Substitutions in a minibinder against a fibronectin type-III domain-containing protein

The target, a fibronectin type-III domain-containing protein from Hydatigena taeniaeformis, or possibly one domain of it: MAKADDFESYFSITPLNGGQIEVYWKPEHLTGHNVKEVKVVAVPQSRQGSIKIVFEEVSSGTIILQQLLPDTPYKVSVKGLRDDEEVFSFEQQVQTLPSIFMHDFGNNSAVAA

The starting design, a minibinder of 92 residues: ERDYVEFIFKRNENGGYTVIARVRIEDEDLIIELRFSKERVEEIAREEKEKGRSPLEALLRILIRSLKDEYPRIARRLLEALEEIEEEEEEQ

Modelled complex:
Amino acid sequence: MAKADDFESYFSITPLNGGQIEVYWKPEHLTGHNVKEVKVVAVPQSRQGSIKIVFEEVSSGTIILQQLLPDTPYKVSVKGLRDDEEVFSFEQQVQTLPSIFMHDFGNNSAVAA
Amino acid sequence: ERDYVEFIFKRNENGGYTVIARVRIEDEDLIIELRFSKERVEEIAREEKEKGRSPLEALLRILIRSLKDEYPRIARRLLEALEEIEEEEEEQ
Repeated sequence: MAKADDFESYFSITPLNGGQIEVYWKPEHLTGHNVKEVKVVAVPQSRQGSIKIVFEEVSSGTIILQQLLPDTPYKVSVKGLRDDEEVFSFEQQVQTLPSIFMHDFGNNSAVAA
Repeated sequence: ERDYVEFIFKRNENGGYTVIARVRIEDEDLIIELRFSKERVEEIAREEKEKGRSPLEALLRILIRSLKDEYPRIARRLLEALEEIEEEEEEQ
């Protein structure tokens, strides 16, 4: 894990509504450290819910975690990667907004037979 | 309720992939979703083709490796399921 900078300060992690959390960064803050991918893991701190893990290119500048439980604390882990090597890792606890702020985005991706 | 593991692959409109693992162990029911960019998938496909392995297997192994330190029980169950799928494919 790199110790050069406080990488957490390059990220904004924001609950958007009852079902979504946005992880935002400016790619130029990370490319100078040879970070090529960002991995986000969100674990619900409840007995229900799914673990969400998203990898994105650093150039994307955003990850939106979707279909989360409302009014639920999530442990959100952010890792920066360089050719499969971890450059940094940090965690924050982020609570989704109450269900009254939920809206239904229609991207359900289950394809099991 | 029975334990199970289910892998779902979806090709994204931008040419990337979304890999979903649904796992039920004891009383836990979890859905793990990974998104891979087009460039990342292409890189993996080239590397695995040289080794004679499936790109989809490689995506699942990346998923499992990413969980190994923090969620070792989940990672182990997913690895067992992947190995079962690989055995079935070799028999074909």

The site on the target centred on a strand running from I51 to E57, where hydrophobic I51, I53, V54 and F55 lay among charged K52, E56 and E57. It also took in the strand residues E37, K39, V41 and K79 and the loop residues S50 and D84.

All structures and changes in binding described here were computed, not measured in a laboratory. Each candidate was made from, and compared with, the best design so far, called the template. The first template was the starting design, which could not be placed on the target with confidence.

1. The first candidate changed E to K at position 33, in the binder's third strand, and S to D at loop position 37. These substitutions were expected to weaken binding. Neither design had a reliable pose, so contacts could not explain the difference, and the template was kept.

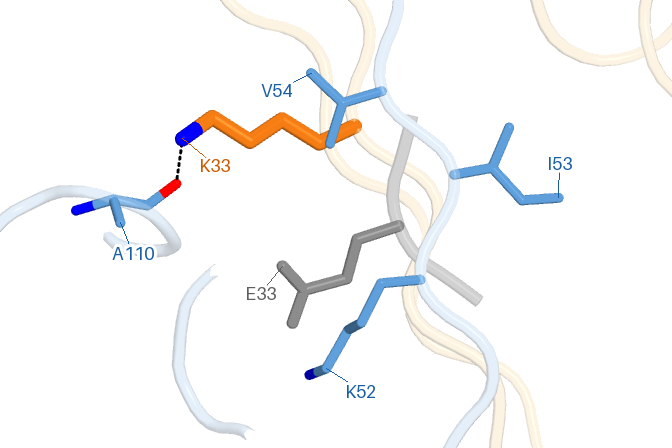
Binder substitution E33K, with the old side chain in gray, the new one in orange, and target K52, I53, V54 and A110 in blue. Here and below, any dashes link polar atoms that lie close in one sampled model; the text follows the consensus of the predictions, so the two can differ.

2. E to A at position 33 came with I to K at position 74, in the third helix. In summary, the prediction was a setback. The binder's placement remained uncertain, which left no structural account of the loss, and both substitutions were dropped.

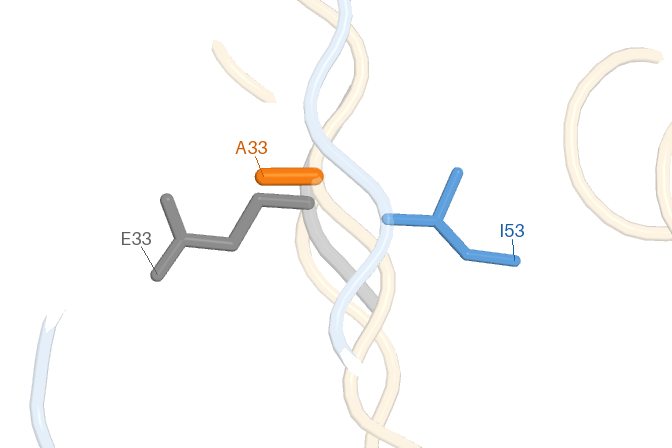
Binder substitution E33A near target I53, with the old binder laid onto the new pose.

3. L to I at position 30 and I to W at position 32, both in the third strand, were combined with E to H at position 39, in the first helix. Against the template, the computed outcome was negative for binding. Again there was no dependable complex to interpret, and the starting design stayed.

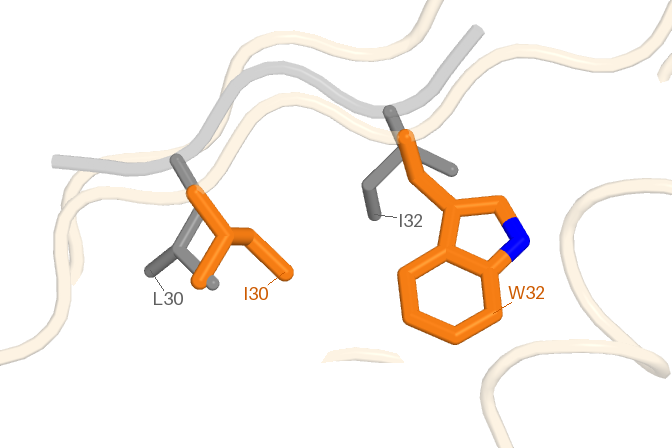
Binder substitutions I32W and L30I, with the old binder laid onto the new pose and no target residue near enough to draw.

4. This candidate changed R to P at loop position 2 and, in the third strand, I to V at position 31 and R to N at position 35. The changes seemed to help predicted binding. A confident pose emerged, in which the backbone of binder V31 hydrogen-bonded to the backbones of target I51 and I53, and that of binder N35 to the backbone of target F55. This is how strands pair in a β-sheet. Binder P2 made no consistent contact, so the strand substitutions were the likelier cause, although none was tested alone. The candidate became the template.

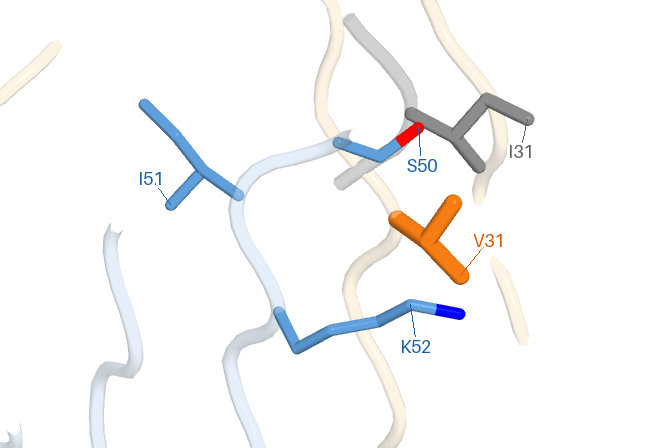
Binder substitution I31V beside target S50, I51 and K52.

5. V to I at position 31 was joined by L to F at position 59 and E to K at position 70, both in the second helix. Predicted binding deteriorated sharply, and the binder could no longer be placed reliably. In the template, binder L59 had no regular contact, but E70 formed salt bridges with target K39 and K79. A lysine facing those lysines would probably be repelled, though the return to isoleucine in the paired strand may also have mattered. The candidate was discarded.

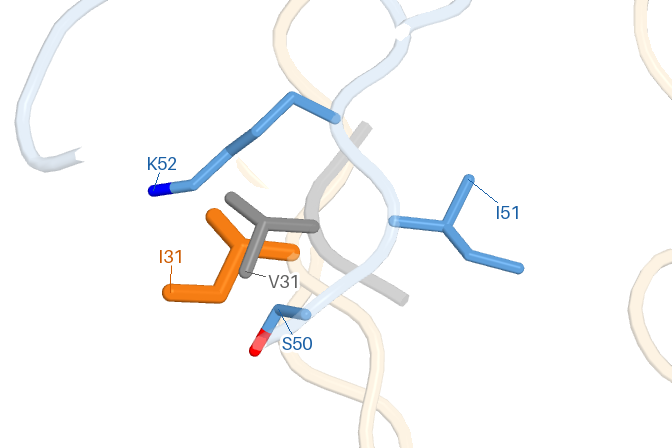
Binder substitution V31I near target S50, I51 and K52, with the candidate laid onto the template's pose.

6. L to Y at position 30, with R to K at position 65 in the second helix, was expected to improve binding greatly. Binder Y30 rested against target I51, as the leucine had, while K65 grazed target D84 where the arginine had made no lasting contact. An aromatic ring may have covered the isoleucine better, but the pose also shifted, and the contacts alone did not explain so large a gain. Both substitutions were carried forward.

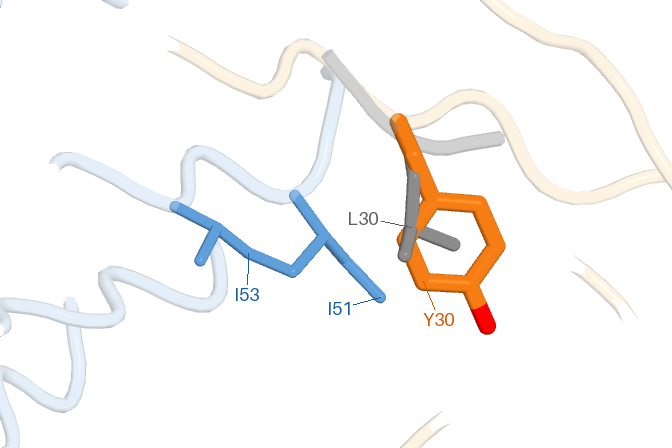
Binder substitution L30Y with target I51 and I53.

7. D to E at position 29 was paired with L to K at position 34, both in the third strand. The prediction amounted to a large improvement. Binder E29 kept the aspartate's packing against target S50 and its backbone pairing with target I51, and added a hydrogen bond to S50, perhaps through its longer reach. Binder K34 lay against target F55, like the leucine, and also formed a salt bridge with target E37. Lysine can do both because its charge sits at the end of a hydrocarbon stem. The separate contributions were unresolved, and this candidate became the template.

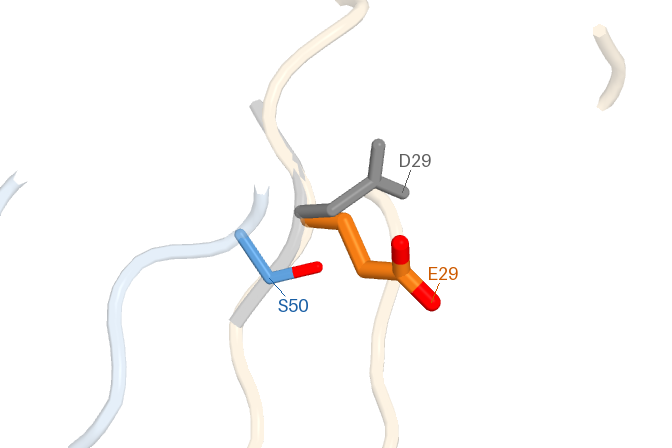
Binder substitution D29E with target S50.

8. The next candidate changed V to Y at position 31 and, in the second helix, S to Y at position 66 and E to W at position 70. Its computed binding was weaker than the template's. Binder Y31 preserved the strand pairing and the packing against target K52. Binder Y66 still met target F55 and reached further, contacting target E37, L81 and D83 and hydrogen-bonding to E37 and the D83 backbone. Binder L63 also gained contact with F55. However, binder W70 merely leaned on target K79, and the salt bridges to K39 and K79 were gone. That loss plausibly outweighed the added contacts, and the template stood.

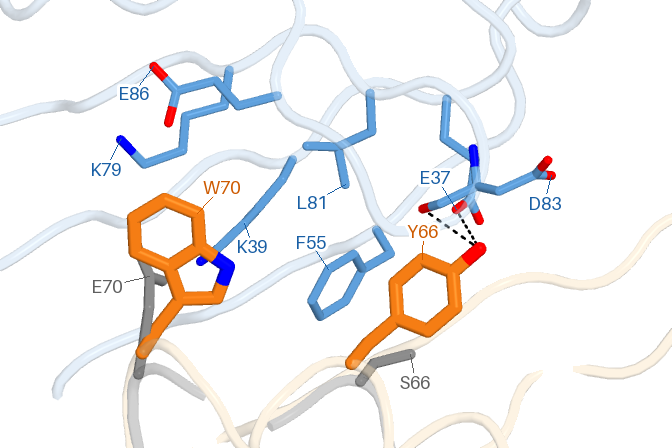
Binder substitutions S66Y and E70W among target E37, K39, F55, K79, L81 and D83.

9. I to S at position 32, N to L at position 35 and S to D at position 37 together seemed to hurt predicted binding. Binder S32 still touched target I53, though serine offers less nonpolar surface. Binder L35 kept the backbone pairing but lacked the asparagine's hydrogen bonds to target E56 and the F55 backbone. Binder S37 had hydrogen-bonded to target E57, whereas D37 set a like charge beside it. Any of these could have contributed, despite new packing between binder L63 and target F55. None was retained.

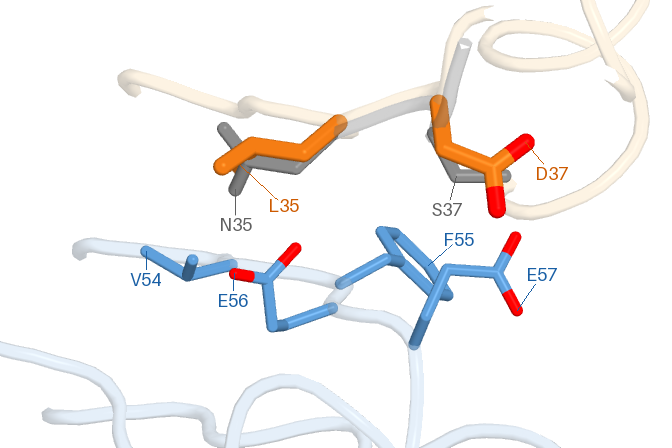
Binder substitutions N35L and S37D along target V54, F55, E56 and E57.

10. R to W at position 22, in the second strand, came with E to I at position 33 and E to G at position 87, in the third helix. Modelled binding remained comparable. Like the glutamate, binder I33 paired through its backbone with target I53 and F55 and lay against V54. Binder W22 only brushed target Q67, G87 had no settled contact, and the hydrogen bond from binder E29 to target S50 disappeared. The template was unchanged.

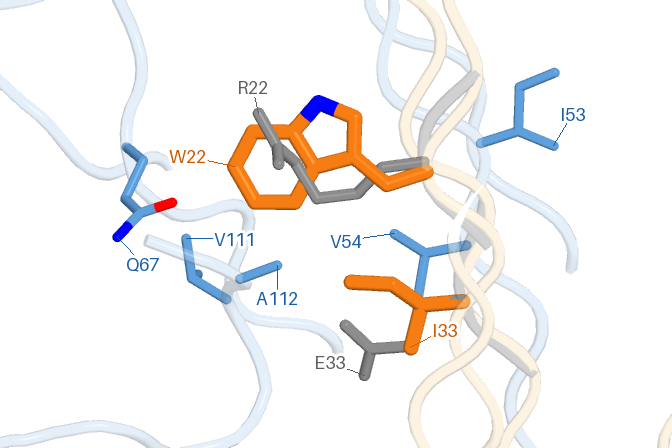
Binder substitutions E33I and R22W with target I53, V54, Q67, V111 and A112.

11. E to I at position 33, with S to G at position 66, was expected to leave binding about as it was. Binder G66 gave up the serine's packing and only skimmed target K39 and F55, while binder I32 gained contact with F55, possibly in compensation. The hydrogen bonds from binder E29 to target S50 and from the binder's N35 side chain to the F55 backbone were lost, but the strands stayed paired. The template was kept.

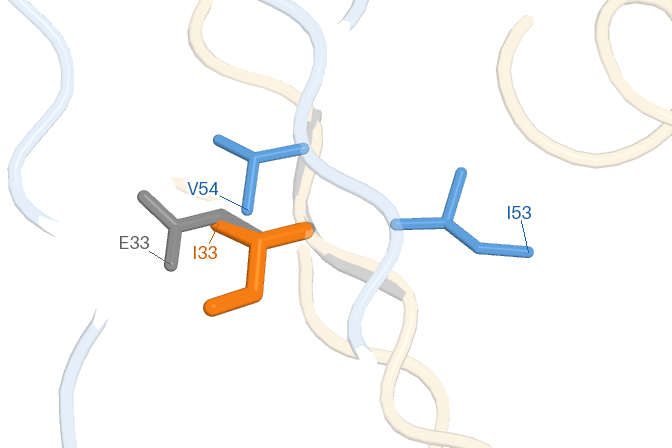
Binder substitution E33I with target I53 and V54.

12. E to D at position 70 was combined with Y to F at position 71, in the adjoining loop. In sum, the predicted change was neutral. Binder D70 maintained the salt bridges with target K39 and K79, which suggested that charge mattered more than length here. Binder F71 stayed against target I53 and also met target V41, so the tyrosine hydroxyl appeared dispensable. Neither substitution was adopted.

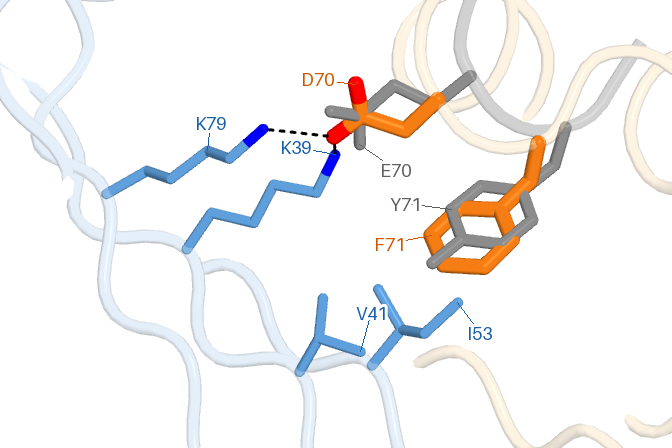
Binder substitutions Y71F and E70D with target K39, V41, I53 and K79.

13. R to W at position 22 and E to I at position 33 returned, now with E to I at position 91, in the third helix. Relative to the template, computed binding was essentially flat. Binder W22 again grazed target Q67, I33 preserved the strand contacts, and E29 lost its hydrogen bond to target S50. Position 91 had no stable contact in either form, and the template stayed.

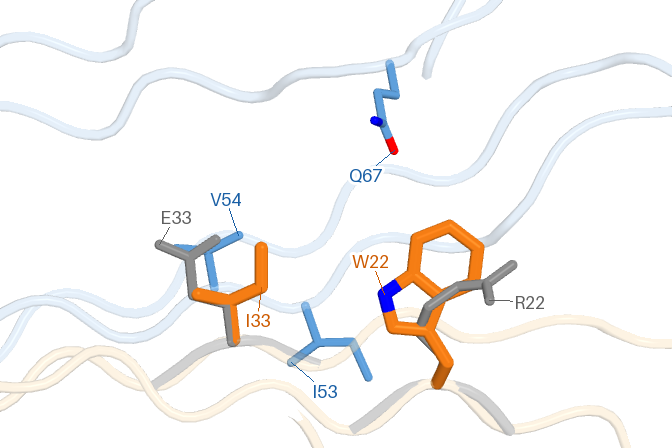
Binder substitutions E33I and R22W with target I53, V54 and Q67.

14. E to D at position 70, with R to E at position 76 in the third helix, seemed to make little difference to predicted binding. Binder D70 again bridged to target K39 and K79, supporting the inference that either acid would serve. The charge reversal at 76 fell outside the interface. The template was retained.

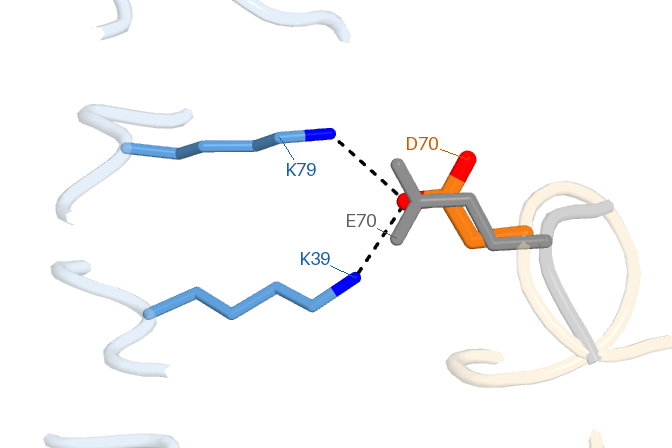
Binder substitution E70D with target K39 and K79.

15. This candidate changed Y to E at position 30, N to M at position 35 and R to N at position 40, in the first helix. Predicted binding deteriorated severely, and no trustworthy pose remained. In the template, binder Y30 covered target I51, N35 hydrogen-bonded to target F55 and E56, and R40 lightly touched target E57. Glutamate is a poor partner for isoleucine, and methionine cannot reproduce an amide's hydrogen bonds, so the paired strand may have lost support near both ends. The candidate was rejected.

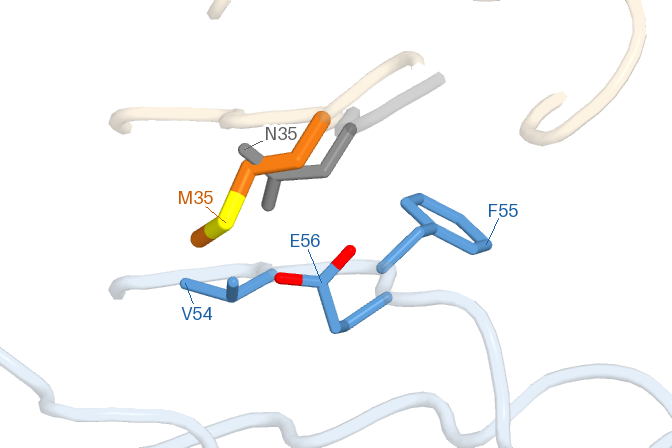
Binder substitution N35M with target V54, F55 and E56.

16. F to V at position 9, in the first strand, together with E to I at position 33, was expected to leave binding much the same. Position 9 did not engage the target steadily before or after. Binder I33 held the usual contacts with target I53, V54 and F55, while binder E29 once more lost its hydrogen bond to target S50. The template stood.

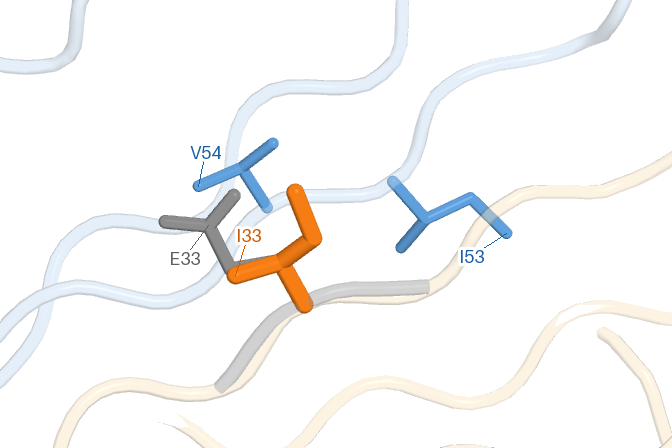
Binder substitution E33I beside target I53 and V54.

17. V to Q at position 31 came with K to V at position 34 and Y to V at position 71. The overall prediction was a major setback. The pose shifted: binder Q31 lost its pairing with target I53 and hydrogen-bonded to target S50, while binder E29 lost its hold on S50 and I51. Binder I32, E33 and V71 all now met target I51, suggesting that the strand had slipped out of register. Binder V34 lay against target I53 and F55 but could form no salt bridge with target E37. The slip could not be assigned to any one substitution, and all were dropped.

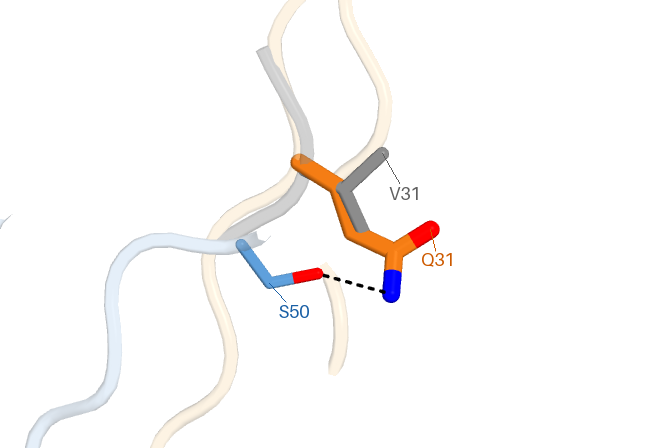
Binder substitution V31Q near target S50, with the old binder laid onto the new pose.

18. K to M at position 34 was paired with E to R at position 70. Against the template, the computed outcome was strongly negative for binding. Binder M34 kept the packing against target F55 but lost the salt bridge to target E37. Binder R70 gave up the salt bridges to target K39 and K79 and put a positive charge near K79. Lost charge complementarity was the likely cause, though the share of each position was unknown. The template was kept.

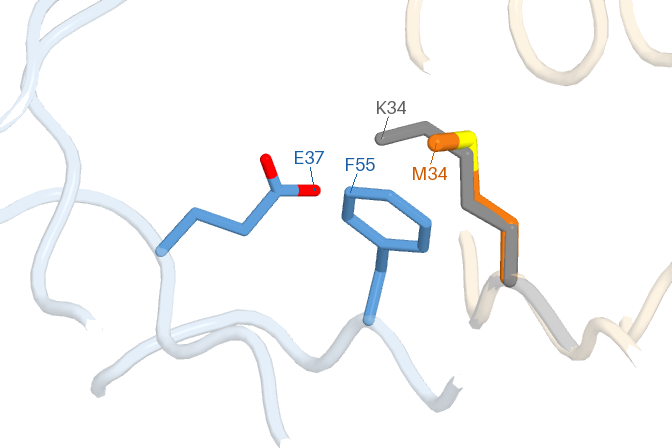
Binder substitution K34M with target E37 and F55.

19. After E to I at position 33 and V to T at position 41, in the first helix, predicted binding remained comparable. Binder position 41 made no persistent contact, and I33 kept the strand pairing and the packing against target V54. As in every candidate carrying I33, binder E29 lost its hydrogen bond to target S50 without an evident penalty, implying that this bond contributed little. The template was not replaced.

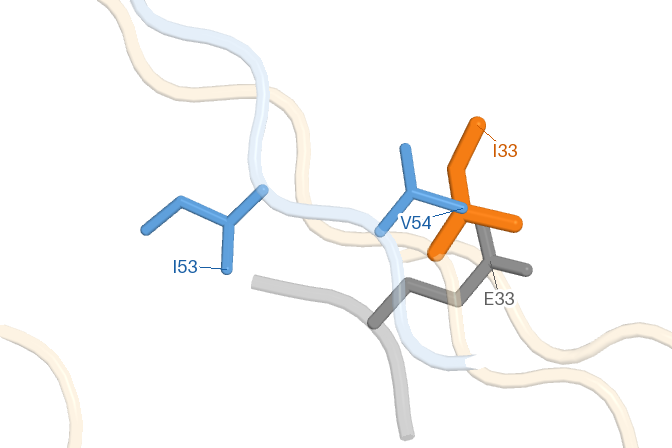
Binder substitution E33I next to target I53 and V54.

The best design overall was candidate 7, which had a confidently modelled interface and was predicted to bind far better than the starting design. It carried P2, V31 and N35 from candidate 4, Y30 and K65 from candidate 6, and its own E29 and K34.

Its sequence: EPDYVEFIFKRNENGGYTVIARVRIEDEEYVIEKNFSKERVEEIAREEKEKGRSPLEALLRILIKSLKDEYPRIARRLLEALEEIEEEEEEQ

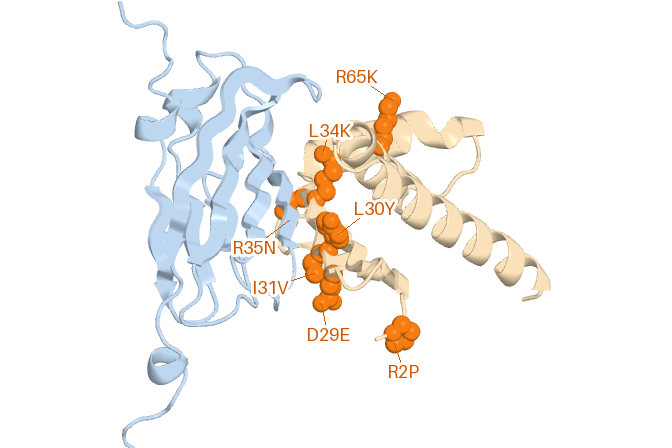
The whole final complex, with the target in pale blue, the binder in pale orange, and side chains that differ from the start as orange spheres.

The predictions favored a binder whose third strand paired with the target's, through the backbones of binder positions 29, 31, 33 and 35 and of target I51, I53 and F55. Because substitutions always came in groups, the side-chain preferences are inferences. Nonpolar surface suited those same target residues: binder Y30 against I51, binder I32 and an aromatic residue at 71 against I53, and binder L67 and the stem of K34, alongside the small S66, against F55. Glutamate at binder position 29 and valine at 31 accompanied gains, while 33 accepted glutamate or isoleucine.

Around this core, the predictions favored lysine at binder position 34 for target E37, either acid at 70 for target K39 and K79, and small hydrogen-bonding residues, N35 and S37, toward target E56 and E57. They argued against a positive or bulky neutral residue at binder position 70, an uncharged one at 34, an acid at 30 or 37, and a hydrophobic one at 35. Added contacts elsewhere did not rescue predicted binding when salt bridges or the strand register were lost.